The target was a thiol-disulfide isomerase or thioredoxin from Nanoarchaeota, possibly a single domain of the full protein. Its site spanned the N-terminal segment, several helices and the neighbouring loops.

Target sequence: MAEEILSEDDKKALKEMFDKNLKNPVEITVYLDEKNNKETSDFAKKIGELLMQINDKIKFEFLDAYDPKVEEEMKSKNLLIDKYGNRRGPIFVFKKYPGIIYYGLPSGEEFPIFLEDIIHVSNEHFDIDGATAKKLASINEPIDIYVFVTPTCPYCPYMTHHSHQFAMVKSNIRGIMIESYEFPEFAEKFKVYGVPHIAIINKDGNVLTEWEGAIGEMEIFANKIKESLEKASK

The starting design was a 79-residue minibinder: MKFKFKPKFDDENLTYVKTFKLRNGFVVEIYKDKDGEYHSRARGRDRNGDEVESYAHLPDFKSPRLAALPYMFVPTPSR

Predicted starting complex, target first:
């Protein structure tokens, strides 16, 4: 019955993990939607508060997505306010690598990816090999990668991870995880019937390509993005 | 910590540790591998009411309860 309460020993173990792995501060802005996604916005606050308690290099800022100044900030960052429905959060953005984006709570199988993002950002470490980096080097126009997921999707984490790593290497790439149950209007607009569902979006907001299913190899994923851009330029 | 391709859940190389029954309805079985790392096998229902089975593994989680943490924040179905 009280099985969901972390003991002091559990908190110590989590602290040891972050103490071992973190080098530089990591700052995350969370835009909260207490109106339309209250449950997961409240969980986002609880997760952020826990992580800040565990390690002082982890910093969270919680902003109300319905505050007019916050709304203006979100629009200036192209956070798709009201574009694909009226849900405005929870949205996580990493300040140093603003292409690492979560629409919704990274729970279930996405939670390990969220923790790995924190560690990768803290260390400025890229989990990308040379062959993949070479293909990414030719991608120089702004793109968004939409990764539609659910918390229990077994292959979705690969695509979240890969898209976020691409966003760390290329400032013109945004990797956007979208939790389909929290953003159902967004998922409906893209006709998401199975996950992971991937869409590559160009600078003008047009869908270059989309597919259902994970691509486990980063080099193949990078090549698919590159080919979609080449095809569109013809 | 490095993300890896998720292997099939391999009962033969994992030792059962304990089960957590979470408030959101998920039942999370915790297993320990030969390297002392914990693996979670979660069973529950998604927002559509369909039965799901899910797996998580974090190499640096050093307690059974931490291995269940990913599932403690899965949202409950809408009413």
């Amino acid at each position: 019955m009280a099985e969901e309460i972390l003991s002091e020993d559990d908190k110590k173990a989590l602290k040891e993990m972050f103490d071992k792995n973190l080098k530089n501060p990591v700052e995350i802005t969370v835009y909260l939607d207490e109106k339309n996604n209250k449950e997961t916005s409240d969980f986002a606050k609880k997760i952020g508060e826990l992580l800040m308690q565990i390690n002082d290099k982890i910093k969270f800022e919680f902003l109300d997505a319905y505050d007019p100044k916050v709304e203006e900030e979100m629009k200036s960052k192209n956070l798709l306010i009201d574009k694909y429905g009226n849900r405005r959060g929870p949205i996580f953005v990493f300040k140093k690598y603003p292409g690492i984006i979560y629409y919704g709570l990274p729970s279930g199988e996405e939670f390990p990816i969220f923790l790995e993002d924190i560690i990768h950002v803290s260390n400025e470490h890229f989990d990308i090999d040379g062959a993949t980096a070479k293909k990414l080097a030719s991608i120089n126009e702004p793109i968004d990668i939409y990764v539609f997921v659910t918390p229990t999707c077994p292959y979705c984490p690969y695509m979240t991870h890969h898209s976020h790593q691409f966003a760390m290497v290329k400032s013109n790439i945004r990797g956007i995880m979208i939790e389909s149950y929290e953003f159902p209007e967004f998922a409906e607009k893209f006709k998401v019937y199975g996950v992971p569902h991937i869409a590559i979006i160009n600078k003008d907001g047009n869908v270059l390509t989309e597919w259902e299913g994970a691509i486990g190899e980063m080099e193949i994923f990078a090549n698919k993005i590159k080919e979609s851009l080449e095809k569109a330029s013809k | 910590m490095k993300f890896k391709f998720k292997p099939k859940f391999d009962d033969e190389n994992l030792t059962y540790v304990k089960t957590f029954k979470l408030r959101n309805g998920f039942v999370v079985e915790i297993y320990k591998d030969k390297d002392g790392e914990y693996h979670s096998r979660a069973r529950g229902r998604d927002r559509n009411g369909d039965e799901v089975e899910s797996y998580a593994h974090l190499p640096d989680f050093k307690s059974p309860r931490l291995a269940a943490l990913p599932y403690m924040f899965v949202p409950t179905p809408s009413r």

All structures and binding outcomes here were computed, and none was measured. Each mutant carried swaps in the binder and was compared with the reference, meaning the best design up to that point.

L66I with Y71I gave a far poorer predicted binder, for which no reliable pose emerged. In the binder's helix, Leu66 had nestled among the target's Leu6, Asp10, Ala13 and Leu14, while Tyr71 lay against target Gly108. Isoleucine branches close to the backbone and may have fitted this helix badly, though either swap could have been responsible.

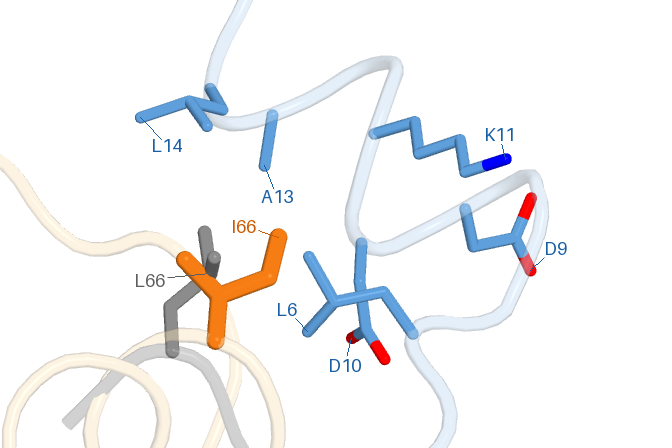
L66I laid onto the earlier pose near target Leu6, Asp10, Ala13 and Leu14, with the old side chain gray, the new one orange and target residues blue. Each close-up shows one of several predicted models, with close polar atoms joined by dashes; the text goes by what most predictions agree on, which may be fewer bonds.

With N48Y and S63T, the modelled interface improved. Binder loop residue 48 only grazed target Tyr181, before and after. Thr63 kept serine's hydrogen bond to target Asp10 and also packed against it, plausibly through the extra methyl group. Both swaps entered the reference.

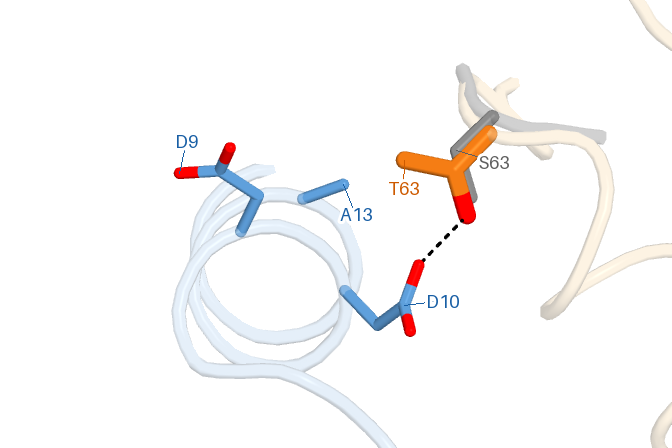
S63T beside target Asp9, Asp10 and Ala13.

L22R and Y55T, both in binder strands, left the modelled interaction about as strong. Leu22 had rested on target Glu4, whereas arginine only brushed target Glu39 and Phe43. Position 55 lost its backbone hydrogen bond to target Glu109, but binder Lys6 gained a salt bridge there, perhaps compensating. The reference stayed.

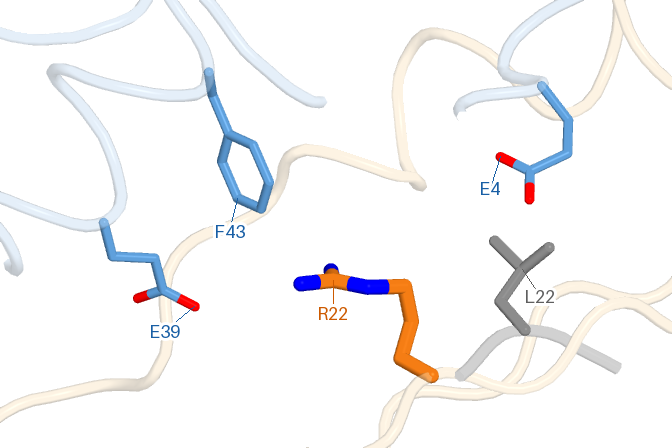
L22R with target Glu4, Glu39 and Phe43.

The mutant carrying F5W, S54N and Y55Q ranked far worse and could not be placed with confidence. Binder Phe5 had touched the target's Tyr158, His162 and Gly216, while Ser54 and the backbone of Tyr55 had hydrogen-bonded to target Glu109. Larger side chains at 5 or 54 may not have fitted.

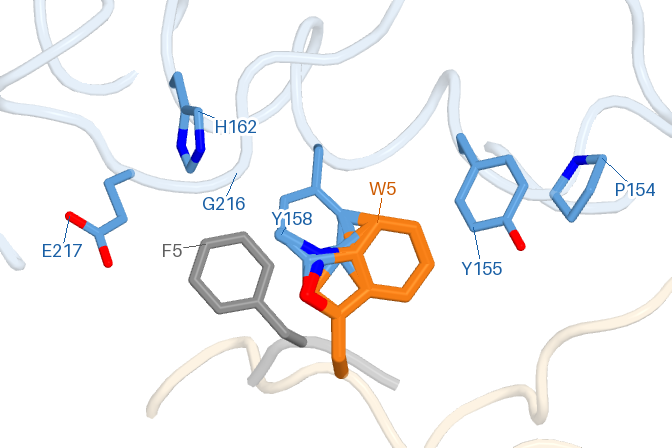
F5W near target Tyr158, His162 and Gly216.

The modelled interface deteriorated sharply with E53L, F61Y and F73I. Binder position 53 remained marginal. Phe61, in a binder loop, had packed against target Met17 and Leu115, but tyrosine scarcely reached target Phe111 and Pro112; its hydroxyl may have been ill suited to this greasy patch. In the binder's helix, Ile73 kept target Ile47 and exchanged Phe43 for Ser107 and Phe111.

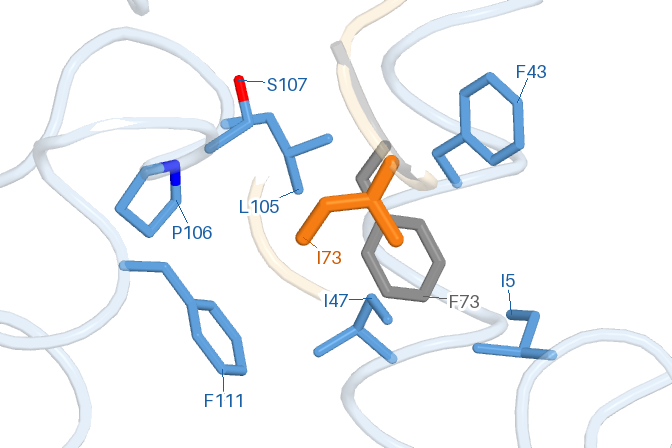
F73I among target Phe43, Ile47, Ser107 and Phe111.

F5Q, Y71F and V74I together made no real difference to predicted binding and were not kept. Binder Gln5 gave up most of phenylalanine's packing around target Tyr158, suggesting that this ring was dispensable. Phe71 still lay on target Gly108, and Ile74 kept target Pro151 while shifting from Ser107 to Gly108.

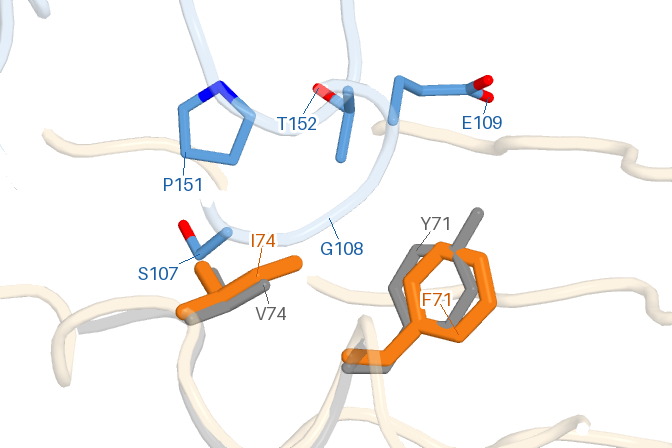
V74I and Y71F beside target Ser107, Gly108, Pro151 and Thr152.

R65M with F73N made the modelled interaction much weaker. Arg65, in the binder's helix, had formed a salt bridge with target Asp10 and a hydrogen bond to the backbone of target Glu3; uncharged methionine merely leaned on Asp10. Asn73 lost target Phe43 and put a polar amide against target Ile47 and Leu105. Either change could explain the drop.

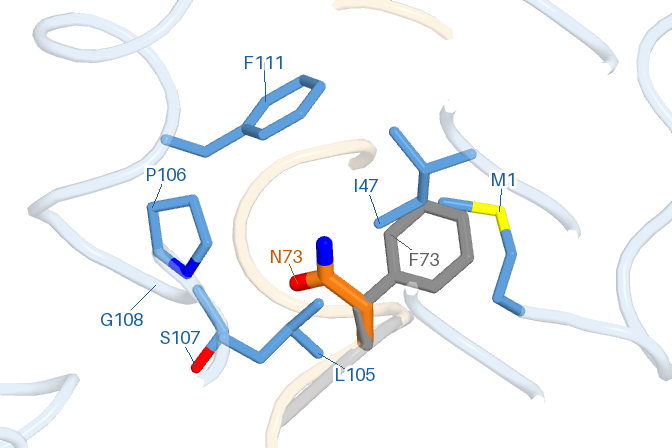
F73N near target Ile47, Leu105 and Phe111.

Combining F3M, R65K and P70M produced a far poorer predicted binder with no dependable pose. Binder Phe3 had packed around target Pro157 and Tyr158. Lysine preserved the charge at 65 but lacked arginine's broad hydrogen-bonding group. Binder Pro70 had sat against target Gly108 and Phe111, with a backbone hydrogen bond to the glycine, an approach possibly too close for methionine.

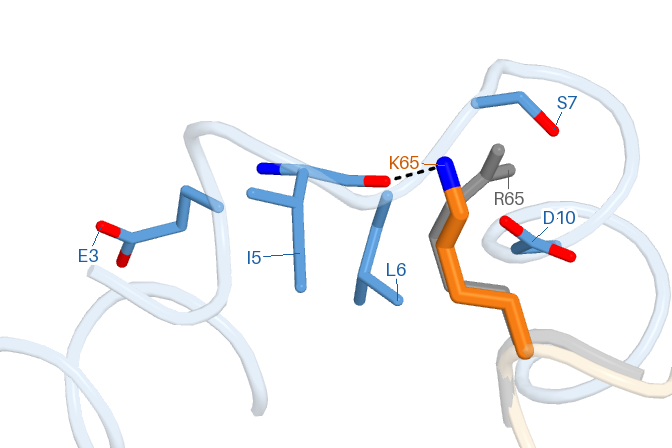
R65K with target Glu3, Leu6 and Asp10.

The modelled interaction got stronger with A56M and Y71F, and both were carried forward. Ala56, on a binder strand, had made no lasting contact, whereas methionine reached the target's Gly108, Glu109 and Pro112. Phe71 kept target Gly108 and added Thr152. Since Y71F had already appeared in a neutral mutant, methionine filling a gap was the likelier cause, though it was not tested alone.

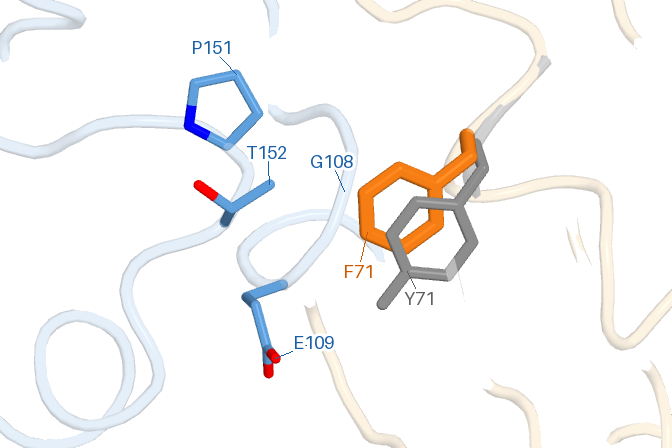
Y71F beside target Gly108 and Thr152.

F61L plus T76Y ranked level with the reference, which was retained. Binder Leu61 only skimmed target Leu14 and Leu115, where phenylalanine had packed on Phe111 and Leu115. Tyr76 lost threonine's hydrogen bonds to target Glu39. New hydrogen bonds from binder Arg23 and Arg65 to the target's N-terminus may have offset this.

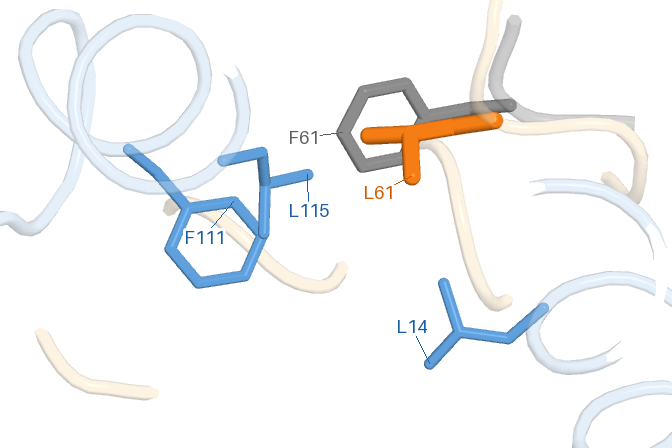
F61L near target Leu14, Phe111 and Leu115.

T63Y with P70Y ranked far worse, and its placement on the target was uncertain. Binder Thr63 had hydrogen-bonded to target Asp10, and Pro70 had fitted against target Gly108 and Phe111. Bulky rings probably crowded one or both spots.

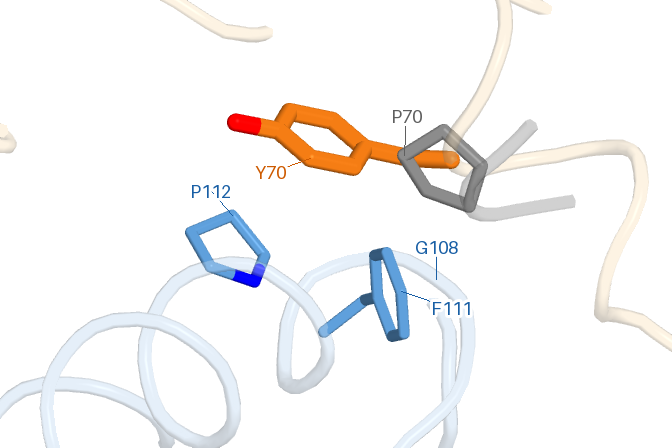
P70Y with target Gly108, Phe111 and Pro112.

Under V52G and F61W, the modelled interface deteriorated. Glycine removed the binder strand's valine packing on target Thr152, while Trp61 kept target Phe111 and Leu115 and added Pro112. Binder Arg47 also came close to the like-charged target Arg87. Lost packing, a more flexible strand or repulsion may have outweighed the larger ring.

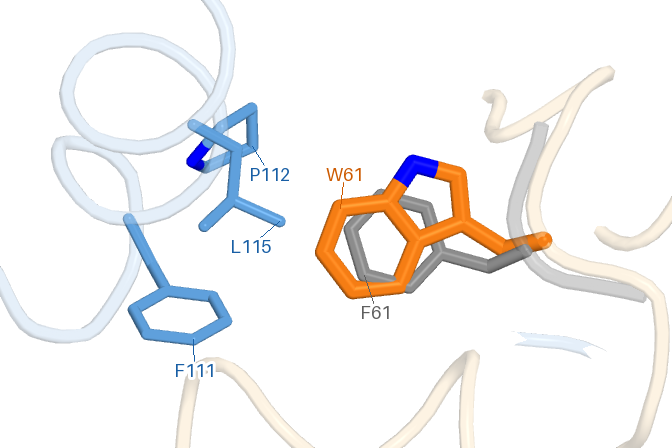
F61W against target Phe111, Pro112 and Leu115.

M1Q, F5P and T76P yielded a better predicted binder, which became the reference. Binder position 1 stayed peripheral, and Pro5 largely let go of target Pro157 and Tyr158. Pro76 traded hydrogen bonds to target Glu39 for packing on Glu39 and Phe43. Meanwhile binder Phe3 settled on target Tyr158, and Lys6 gained a salt bridge to target Glu109 and contact with Tyr155. The prolines may have stiffened these loops favourably, but no swap was isolated.

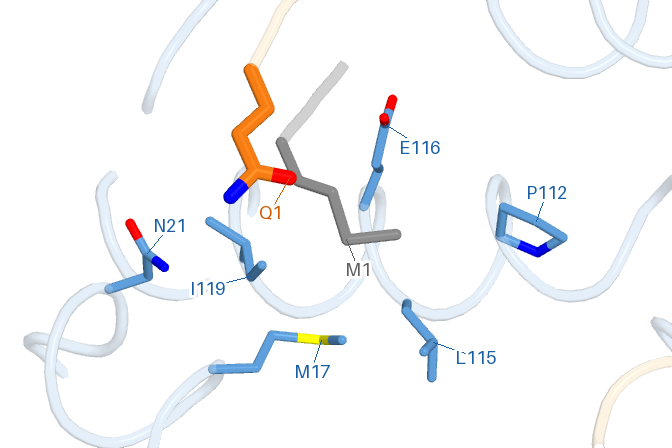
M1Q with target Met17, Glu116 and Ile119.

Predicted binding held steady with F3M and D60S, and neither was adopted. Binder Met3 packed on target Tyr158 as phenylalanine had, and loop position 60 still hardly met target Met17. This hinted that F3M's earlier failure had come from the accompanying swaps at 65 or 70.

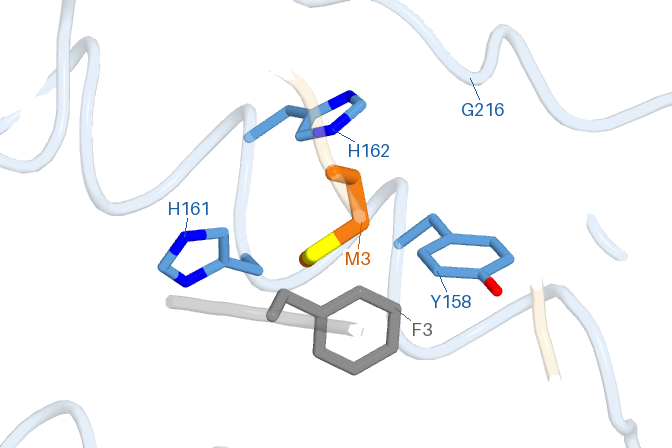
F3M, with the old binder laid onto the new pose, near target Tyr158 and His161.

K4R and F61T left the modelled interaction far weaker. Binder Arg4 packed on target Tyr158, which lysine had only grazed, while Phe3 lost that contact. Thr61 made no persistent contact where phenylalanine had covered target Phe111, Pro112 and Leu115. Uncovering that hydrophobic patch was the likely cost.

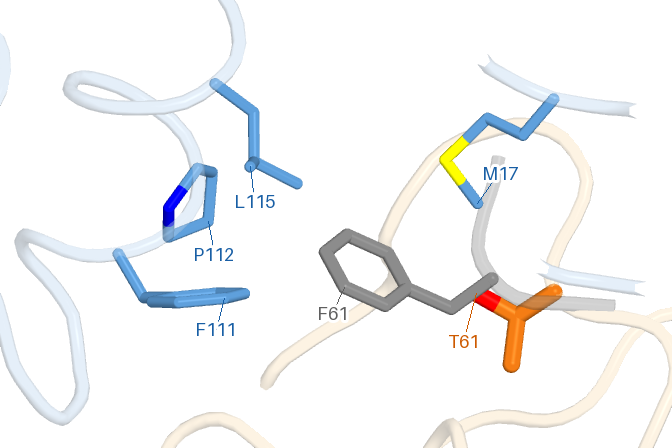
F61T near target Phe111, Pro112 and Leu115.

The ranking was essentially unchanged by F26W and D46S, both in binder strands, so the reference stood. Trp26 packed on target Thr152 just as phenylalanine had. Ser46 lost aspartate's hydrogen bond to target Tyr181 but stayed against it, suggesting that the bond was not essential.

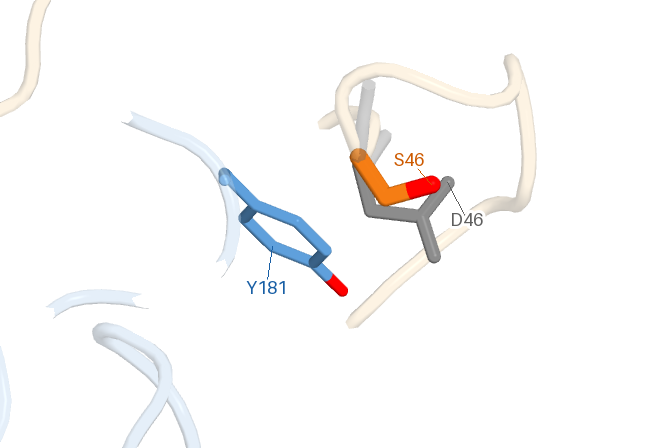
D46S beside target Tyr181.

The best design overall carried M1Q, F5P, N48Y, A56M, S63T, Y71F and T76P. It was a far better predicted binder than the start, with a confidently modelled interface.

Final sequence: QKFKPKPKFDDENLTYVKTFKLRNGFVVEIYKDKDGEYHSRARGRDRYGDEVESYMHLPDFKTPRLAALPFMFVPPPSR

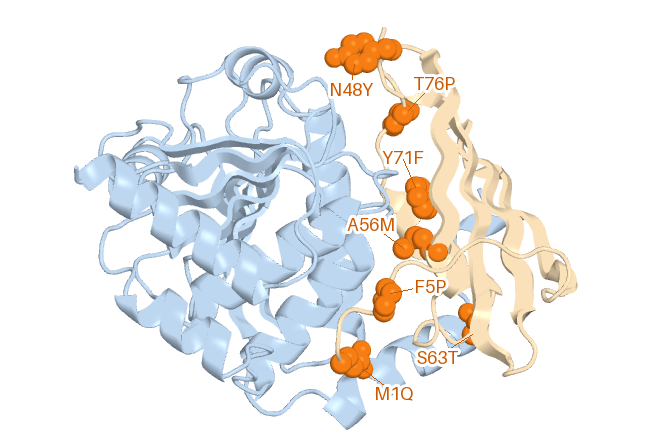
The final complex, with the target pale blue, the binder pale orange and side chains differing from the start as orange spheres.

Because swaps always came in groups, the lessons for single positions were inferences. The predictions favoured hydrophobic cover for the target's nonpolar surface: binder Phe61 over Phe111, Pro112 and Leu115, binder Leu66 between Leu6 and Leu14, and binder Phe73 on Ile47. Around target Gly108, they favoured the binder's compact Pro70, with Met56 and Phe71 alongside. The acidic target residues suited polar partners: binder Arg65 and Thr63 for Asp10, and binder Ser54 and Lys6 for Glu109. Prolines at binder positions 5 and 76 were part of a predicted gain, while 3, 22, 26, 46, 60 and 74 tolerated the changes tried.

The changes to avoid, all seen in poorer predicted binders, were larger side chains at binder position 70, a bulky ring at 63, replacement of Arg65 or Phe73, isoleucine at 66 and 71, and glycine at 52. At 61, only leucine stood in for phenylalanine without a predicted loss, while mutants with threonine, tyrosine or tryptophan there all ranked worse.